The target was an OsmC family peroxiredoxin, with the sequence: MGISKGSAQWTGGLKDGKGSMKPGHASEVPFSLGTRFEGQQGSNPEELIGAALSGCFSMALSLGLEKAGLKPTSIKTNADVQLDKQGEGFAITTIALSTEVSVPGTDDARFQQIAEETKKNCPVSKALAGVNITLKAKLAS

The starting antibody Fv, numbered sequentially along each chain, was: VH: EVQLEQSGAELMKPGASVKISCKATGYTFFPGRTEWIKQRPGHSLEWIGEIIPFYNAEYYNEKVKGKVTFTADASSNTAYMQLSSLTSEDSAVYYCARIFKYEGYWGQGTTLTVSS VL: DIELTQSPATLSVTPGDSVSLSCRASQSVDNKLHWYQQKSHESPRLLIKYANQLMSGIPSRFSGSGSGTDFTLSINSVETEDFGVYFCQQSSGATGTFGGGTKLDIK

Structure prediction before any mutation:
């Protein structure tokens, strides 16, 4: 199986420094203390985890729908990644996924079953086994 | 609704120590910085320092080195500032302040009076 | 320590005037410069963070500009509720500092 690479660099101290996160085959993503906690324009590690899970979920849901004989036309997934206290420290404790799917030829009950199974089996979900991942799935008209 | 509630006014003798609290209500916690600011009557704002609980990091104004200690209790959403060896120069209003995303919060202030 | 020099110390204006308040740093603070308002007997209020980011709930007549060492807070068409003292603060170094303040008074 292949290896995917990610990296980061940081310059300076925590308060006065800045850095970038880099998926191996994509542009650098700037971040700092200010972008993480103080609304400065930029990103943070929690956003990259949310994007990764949303991407993995969307691809897996597309396959799950195809295996059920359905042809999705749009899958839009968002993740709210909650950073919270855990014991004496801090952790990502909950990720709330929401997805809105356009796919003809199914009812809500069948769609919900496929979406929940997708959440369980997505490889990034499995990598985040210590995180409480919830799902709200909506079948769009 | 997020609010920073500070402990009440203190009347202290020279040489004593005092601990001022700053509790966030209406929100789960603040992993980012809590700043402490001093204002004497008729004077500008003086930055005392800050604590960043997520990183267990503390930064102090050099002028207060050895006089001030910051702590935080994540379970109660409360930050603390302890001042030791009080003198009349410590008489002031002390504020705590936090920035989270697009919001800025200030406590109501704690008046400290140090007199013999 | 990074010194912040605010000018003017006092500015007397009539409601409806537009004003600019200056803050100069003794060395570059990049964009890590923040503006606060303090009215009599009140806690300070954060107006602008990171030089030009207007805080939620602050009227759009307030704006900030500058980077490096020279910064400006602008108020377009001052209202009576805007009178008070304005402070700048830098968070670039390990030690934060405040300017001495500019008092905005009614003429």
């Amino acid at each position: 199986m292949g290896i995917s690479k990610g990296s980061a660099q940081w310059t300076g101290g925590l308060k006065d420094g800045k850095g970038s996160m880099k998926p191996g085959h994509a542009s650098e993503v700037p971040f700092s203390l200010g972008t993480r906690f103080e609304g400065q324009q930029g990103s943070n590690p929690e956003e990259l985890i949310g994007a990764a899970l949303s991407g993995c979920f969307s691809m897996a849901l597309s396959l799950g729908l195809e295996k059920a004989g359905l042809k999705p036309t749009s899958i839009k997934t968002n993740a709210d990644v909650q950073l919270d206290k855990q014991g004496e420290g801090f952790a990502i404790t909950t990720i709330a996924l929401s997805t809105e799917v356009s796919v003809p030829g199914t009812d809500d009950a069948r769609f919900q079953q496929i979406a929940e199974e997708t959440k369980k089996n997505c490889p990034v979900s499995k990598a985040l086994a210590g995180v409480n991942i919830t799902l709200k799935a909506k079948l769009a008209s | 609704e997020v609010q920073l509630e500070q402990s009440g006014a203190e009347l202290m003798k020279p040489g004593a120590s005092v601990k001022i609290s700053c509790k966030a209500t209406g929100y789960t916690f603040f992993p980012g910085r809590t700043e402490w600011i001093k204002q004497r009557p008729g004077h500008s704002l003086e930055w005392i320092g800050e604590i960043i609980p997520f990183y267990n990091a503390e930064y102090y104004n050099e002028k207060v080195k050895g006089k001030v200690t910051f702590t935080a209790d994540a379970s109660s959403n409360t930050a603390y500032m302890q001042l030791s060896s009080l003198t009349s120069e410590d008489s002031a209003v002390y504020y705590c302040a936090r920035i989270f995303k697009y919001e800025g919060y200030w406590g109501q202030g704690t008046t400290l009076t140090v007199s013999s | 320590d990074i010194e912040l020099t605010q000018s003017p110390a006092t500015l007397s204006v009539t409601p409806g005037d537009s004003v600019s308040l200056s803050c100069r740093a003794s060395q570059s603070v990049d964009n890590k410069l923040h503006w606060y308002q303090q009215k009599s007997h009140e806690s300070p209020r954060l107006l602008i963070k990171y030089a030009n980011q207007l805080m939620s709930g602050i009227p759009s007549r307030f704006s900030g500009s500058g980077s490096g060492t020279d910064f400006t807070l602008s108020i377009n068409s001052v209202e009576t509720e805007d009178f008070g003292v304005y402070f700048c603060q830098q968070s670039s170094g390990a030690t934060g500092t405040f300017g001495g303040g500019t008092k905005l008074d009614i003429k």

All structures and binding changes described here were predicted by computation, and none was confirmed by measurement.

## Trial 1: Heavy-chain 54 and 59

Heavy-chain phenylalanine 54 was changed to aspartate and tyrosine 59 to serine. This variant was predicted to bind far worse than the incumbent, here the starting design. In CDR-H2, Phe54 had rested against target Arg36, Phe37, Leu83 and Phe90, and Tyr59 against target Lys15. The variant could not be placed reliably, but small polar groups seemed poor substitutes for those rings. Neither change was kept.

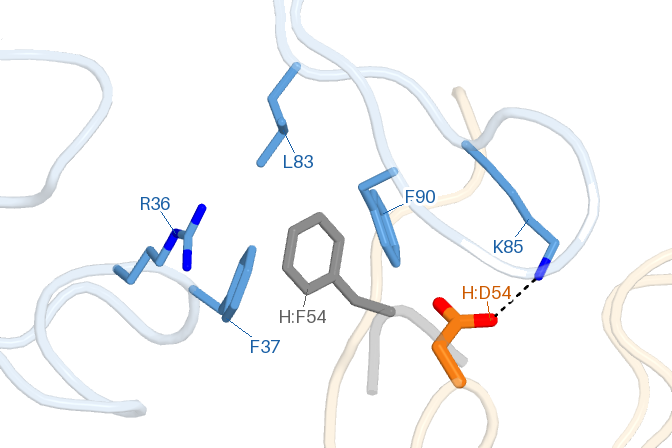
Heavy-chain phenylalanine 54 to aspartate near target Arg36, Phe37, Leu83 and Phe90, with the old side chain gray, the new one orange and the target blue. Dashes in these pictures mark polar contacts in a single prediction; some don't hold up in repeat predictions, and the text doesn't count them.

## Trial 2: Heavy-chain 54, 99 and 100

The heavy-chain changes were phenylalanine 54 to asparagine, isoleucine 99 to valine and phenylalanine 100 to tyrosine. They greatly weakened the predicted interaction and were dropped. In CDR-H3, Ile99 had leaned on target Glu38, while Phe100 only grazed target Phe37. No dependable pose emerged, though a neutral amide at 54 may also have been too polar for that oily patch.

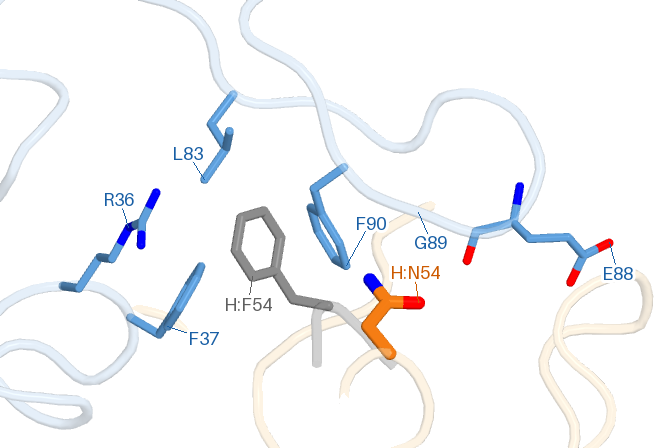
Heavy-chain phenylalanine 54 to asparagine near target Arg36, Phe37, Leu83 and Phe90.

## Trial 3: Heavy-chain 31, light-chain 50 and 53

With heavy-chain proline 31 to leucine, light-chain tyrosine 50 to serine and light-chain glutamine 53 to leucine, predicted affinity decreased, and the incumbent stayed. In CDR-H1, Leu31 kept the proline's contact with target Phe37 and reached Phe90 too. In CDR-L2, however, Ser50 lost the tyrosine's hydrogen bond to target Glu38 and its packing on Gln40, and Leu53 lost a faint contact. Backbone-directed hydrogen bonds from heavy-chain Lys101 and light-chain Lys49 also went, so the losses plausibly outweighed the added packing.

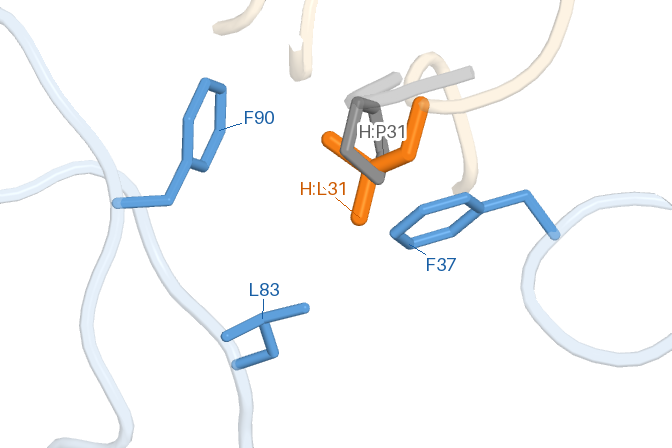
Heavy-chain proline 31 to leucine near target Phe37, Leu83 and Phe90.

## Trial 4: Heavy-chain 57 and 101

Once heavy-chain alanine 57 to phenylalanine and lysine 101 to serine were introduced, the modelled interaction weakened sharply. Ala57 had brushed target Leu14, and Lys101 had bonded backbone to backbone with target Phe37. Serine could in principle keep that bond, and a ring at 57 might have been too bulky, but without a trustworthy pose the cause stayed open. Both were discarded.

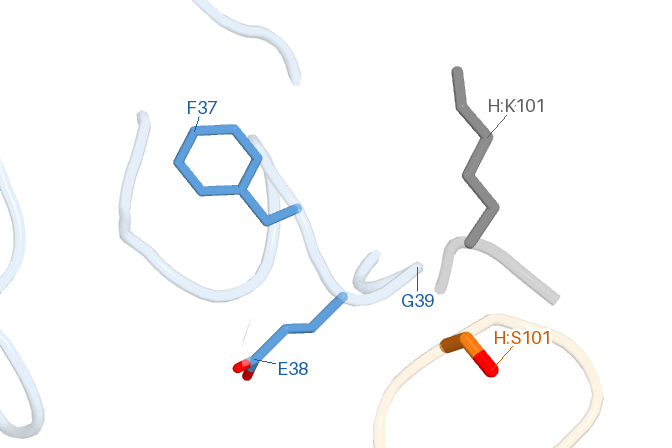
Heavy-chain lysine 101 to serine near target Phe37, Glu38 and Gly39.

## Trial 5: Heavy-chain 29, light-chain 92 and 93

In the variant with heavy-chain phenylalanine 29 to leucine, light-chain serine 92 to valine and light-chain glycine 93 to proline, predicted recognition was poorer. Phe29 had lain across target Leu83, Asp84, Lys85 and Phe90, whereas leucine found no stable contact. The CDR-L3 changes altered only glancing contacts with target Lys15 and Asp16, making the missing ring the likelier cause. The incumbent stood.

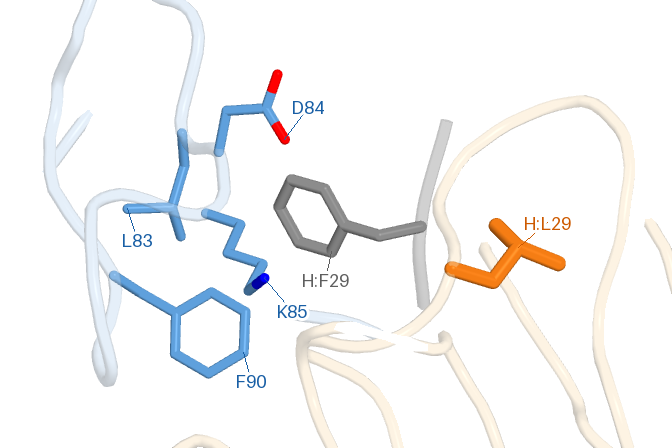
Heavy-chain phenylalanine 29 to leucine near target Leu83, Asp84, Lys85 and Phe90.

## Trial 6: Heavy-chain 99 and 101

Heavy-chain isoleucine 99 became glycine and lysine 101 became arginine. Predicted affinity came out far behind the incumbent's, and neither change survived. Gly99 gave up the packing on target Glu38, which Arg101 merely skimmed, and the backbone bond to target Phe37 disappeared. Light-chain Lys49 and Tyr50 also lost their hydrogen bonds to target Glu38. Despite gains elsewhere, the grip around this glutamate seemed to have come undone.

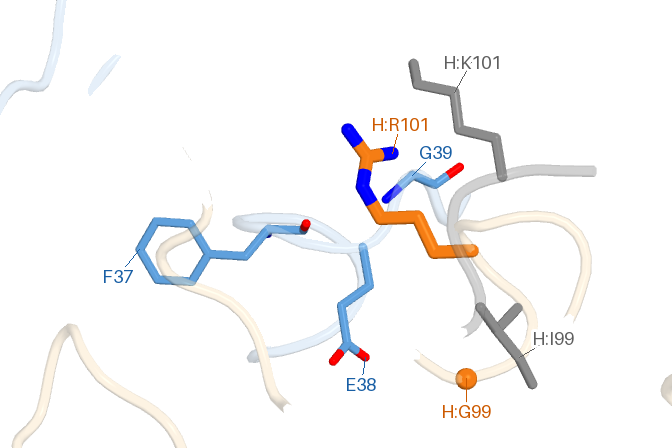
Heavy-chain lysine 101 to arginine and isoleucine 99 to glycine near target Phe37, Glu38 and Gly39, with the old binder laid onto the new pose.

## Trial 7: Heavy-chain 50 and 55, light-chain 95

This trial combined heavy-chain glutamate 50 to aspartate, heavy-chain tyrosine 55 to leucine and light-chain threonine 95 to alanine. The variant was a far worse predicted binder and was set aside. Glu50 had formed a salt bridge with target Lys15, which Thr95 scarcely reached. Tyr55 had covered target Leu14 and Leu33 and hydrogen-bonded to Arg36. The new pose was uncertain, but aspartate had less reach and leucine no hydroxyl to offer.

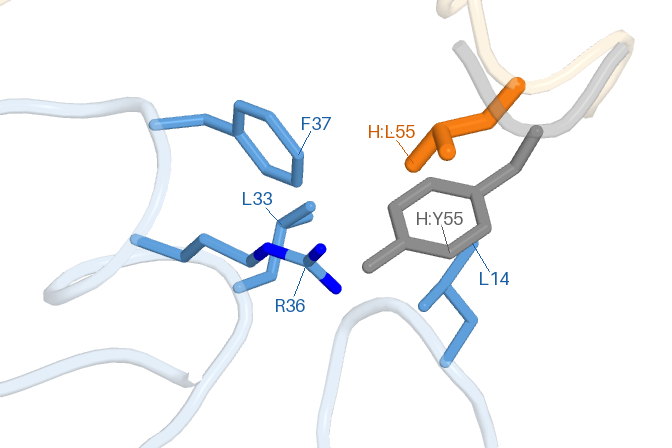
Heavy-chain tyrosine 55 to leucine near target Leu14, Leu33, Arg36 and Phe37.

## Trial 8: Heavy-chain 32, 55 and 102

Changing heavy-chain glycine 32 to tyrosine, tyrosine 55 to glycine and tyrosine 102 to leucine severely weakened the predicted interaction. Gly32 and Tyr102 had only brushed target Phe37 and Gly39, respectively. No reliable pose was found; removing the ring and hydroxyl of Tyr55 was a natural suspect, though crowding at 32 was also possible. Nothing was carried forward.

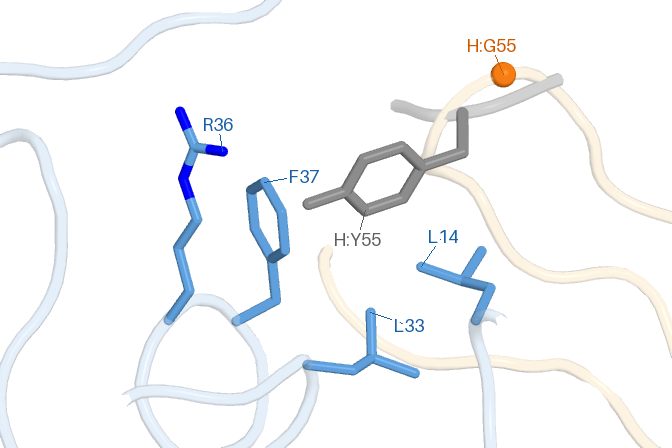
Heavy-chain tyrosine 55 to glycine near target Leu14, Leu33, Arg36 and Phe37.

## Trial 9: Heavy-chain 29, 31 and 54

With heavy-chain phenylalanine 29 to isoleucine, proline 31 to isoleucine and phenylalanine 54 to leucine, expected affinity fell, so the incumbent remained. Like leucine before it, Ile29 failed to hold the target. Leu54 retained target Phe37 and Phe90 but lost Arg36 and Leu83, while Ile31 spread from target Phe37 to Leu83 and Phe90. Aliphatic groups apparently suited the patch but could not fully replace flat rings.

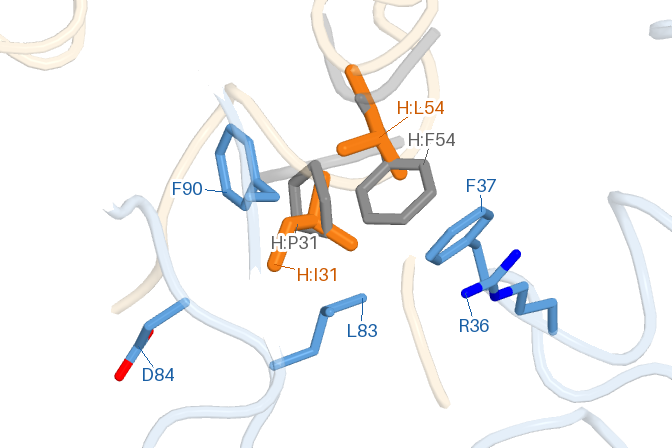
Heavy-chain phenylalanine 54 to leucine and proline 31 to isoleucine near target Arg36, Phe37, Leu83 and Phe90.

## Trial 10: Heavy-chain 33 and 100

Once heavy-chain arginine 33 to proline and phenylalanine 100 to serine were introduced, the predicted interaction strengthened, and this variant became the incumbent. Arg33 had formed a salt bridge with target Glu38 but sat near the like charge of target Lys15. Pro33 packed against target Leu33 and Glu38 instead, while Ser100 remained peripheral.

Heavy-chain Trp47 now met target Lys15, and light-chain Gln53 bonded to the backbone of target Gly39. On the other side, heavy-chain Glu50 lost its salt bridge and Glu35 came near the like-charged target Glu38. Relieved repulsion and a closer fit may have outweighed these costs, but neither change was tested alone.

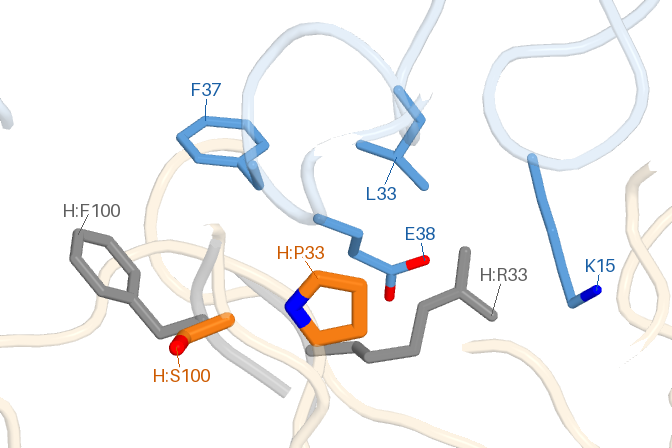
Heavy-chain arginine 33 to proline and phenylalanine 100 to serine near target Lys15, Leu33, Phe37 and Glu38.

## Trial 11: Heavy-chain 54 and 59

In the variant with heavy-chain phenylalanine 54 to glutamate and tyrosine 59 to methionine, predicted recognition was much poorer, and both changes were dropped. Glu54 gained a salt bridge with target Arg36 and still touched Phe37, but lost Leu83 and Phe90. Met59 packed against target Leu14 and Lys15 without the tyrosine's hydrogen bond to the Lys15 backbone. Charge pairing apparently could not repay those losses.

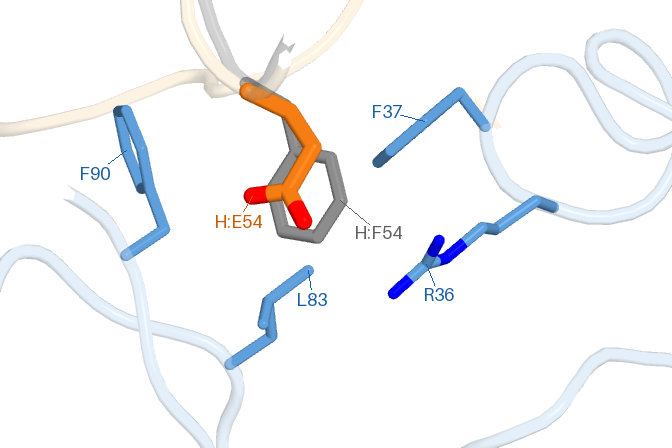
Heavy-chain phenylalanine 54 to glutamate near target Arg36, Phe37, Leu83 and Phe90.

## Trial 12: Light-chain 31, 94 and 96

The light-chain changes were asparagine 31 to aspartate, alanine 94 to glutamate and glycine 96 to serine. Predicted affinity came out ahead, making this the new incumbent. In CDR-L1, Asp31 kept the hydrogen bond to target Gln40 and added packing against it. Ser96, like the glycine, hardly touched target Lys15, and Glu94 moved from light contact to a like-charge approach to target Asp16. Extra negative charge might have suited the nearby target lysines, but the contacts explained the gain only partly.

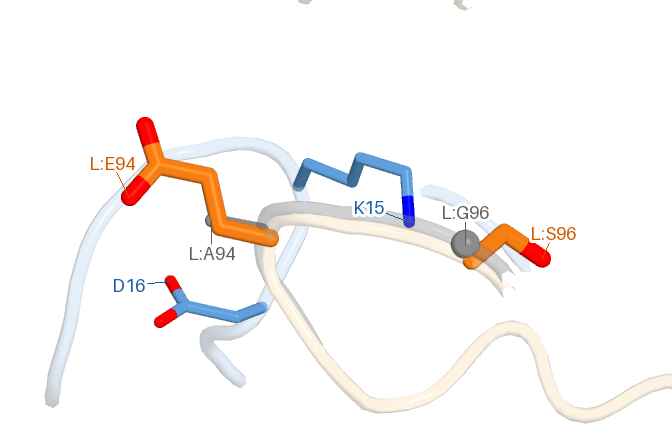
Light-chain alanine 94 to glutamate and glycine 96 to serine near target Lys15 and Asp16.

## Trial 13: Heavy-chain 30, light-chain 55

Heavy-chain phenylalanine 30 became tyrosine and light-chain methionine 55 became valine. The variant was predicted to bind about as well as the incumbent, which was retained. Tyr30 turned a slight contact with target Phe37 into a hydrogen bond to its backbone, but heavy-chain Lys101 lost its own bond there, perhaps an even trade. Neither residue at light-chain 55 engaged the target steadily.

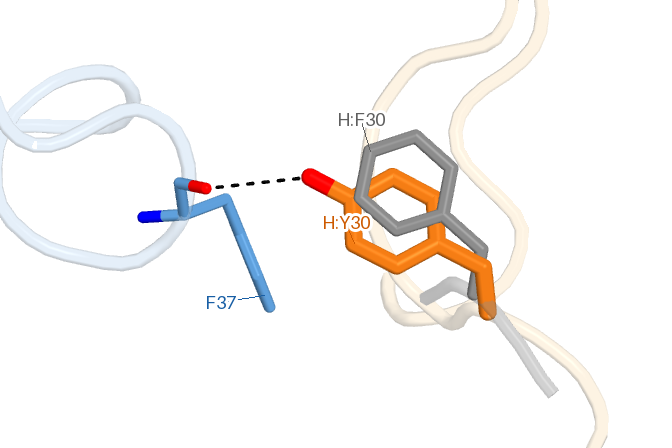
Heavy-chain phenylalanine 30 to tyrosine near target Phe37.

## Trial 14: Heavy-chain 50, light-chain 32

Heavy-chain glutamate 50 to glycine, together with light-chain lysine 32 to tyrosine, weakened the predicted interaction and was not kept. Tyr32 packed against target Gln40 as the lysine had. Gly50 lost the contact with target Lys15, while heavy-chain Tyr59 lost its hydrogen bond there and Pro33 left target Leu33. Even without its salt bridge, Glu50 may have helped seat the target lysine.

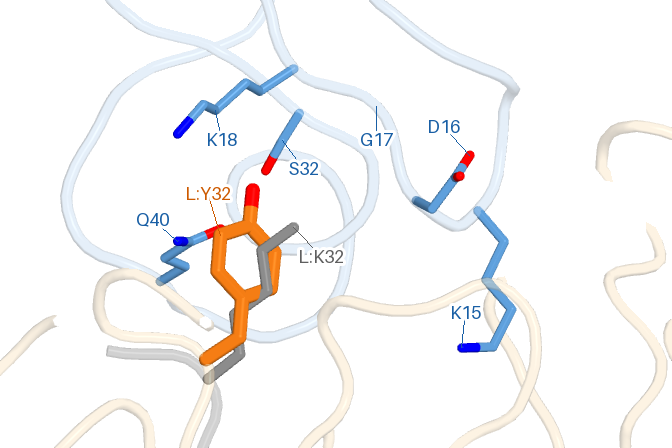
Light-chain lysine 32 to tyrosine near target Lys15, Asp16, Lys18 and Gln40.

## Trial 15: Heavy-chain 30 and 31, light-chain 91

With heavy-chain phenylalanine 30 to tyrosine, heavy-chain proline 31 to aspartate and light-chain serine 91 to arginine, predicted affinity stayed about level, and the incumbent held. This time Tyr30 only grazed target Phe90, while Asp31 kept target Phe37 and added Phe90. Ser91 had barely met target Lys15; Arg91 formed a salt bridge with target Glu38 but approached the positive Lys15, much as heavy-chain Arg33 once had. Attraction and repulsion may have cancelled.

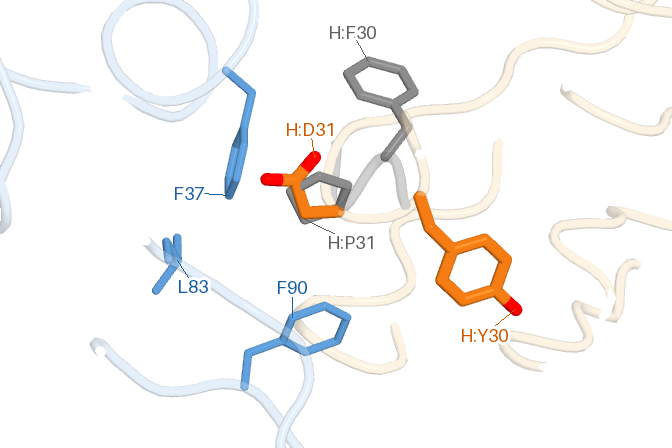
Heavy-chain proline 31 to aspartate and phenylalanine 30 to tyrosine near target Phe37, Leu83 and Phe90.

## The final design

The best design came from trial 12 and carried heavy-chain Pro33 and Ser100 with light-chain Asp31, Glu94 and Ser96. It was predicted to bind far better than the start, with moderate confidence in the interface.

Its sequence was: VH: EVQLEQSGAELMKPGASVKISCKATGYTFFPGPTEWIKQRPGHSLEWIGEIIPFYNAEYYNEKVKGKVTFTADASSNTAYMQLSSLTSEDSAVYYCARISKYEGYWGQGTTLTVSS VL: DIELTQSPATLSVTPGDSVSLSCRASQSVDDKLHWYQQKSHESPRLLIKYANQLMSGIPSRFSGSGSGTDFTLSINSVETEDFGVYFCQQSSGETSTFGGGTKLDIK

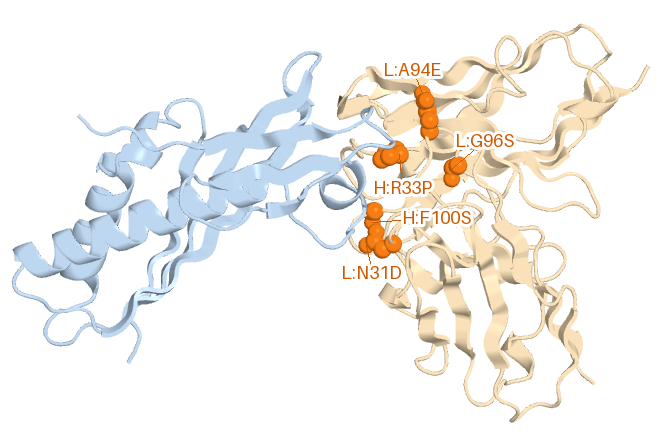
The final complex, with the target pale blue, the binder pale orange and side chains that differ from the start as orange spheres.

## What the target wanted

The predictions favored aromatic side chains at heavy-chain 29 and 54, against the patch around target Leu83 and Phe90, and tyrosines at heavy-chain 55 and 59, where each could both pack and hydrogen-bond. Around target Glu38 and Gln40, they favored heavy-chain Ile99 and the hydrogen bonds of light-chain Asp31, Lys49 and Tyr50. Near target Lys15, they favored a full-length glutamate at heavy-chain 50 and a compact, uncharged residue at heavy-chain 33.

They argued against polar groups at heavy-chain 54, smaller replacements for the interface rings, and disturbing heavy-chain 99 and 101. An arginine between target Lys15 and Glu38 brought no evident benefit, and new salt bridges did not guarantee a predicted gain. Because every trial combined changes, these preferences for individual positions remained inferences.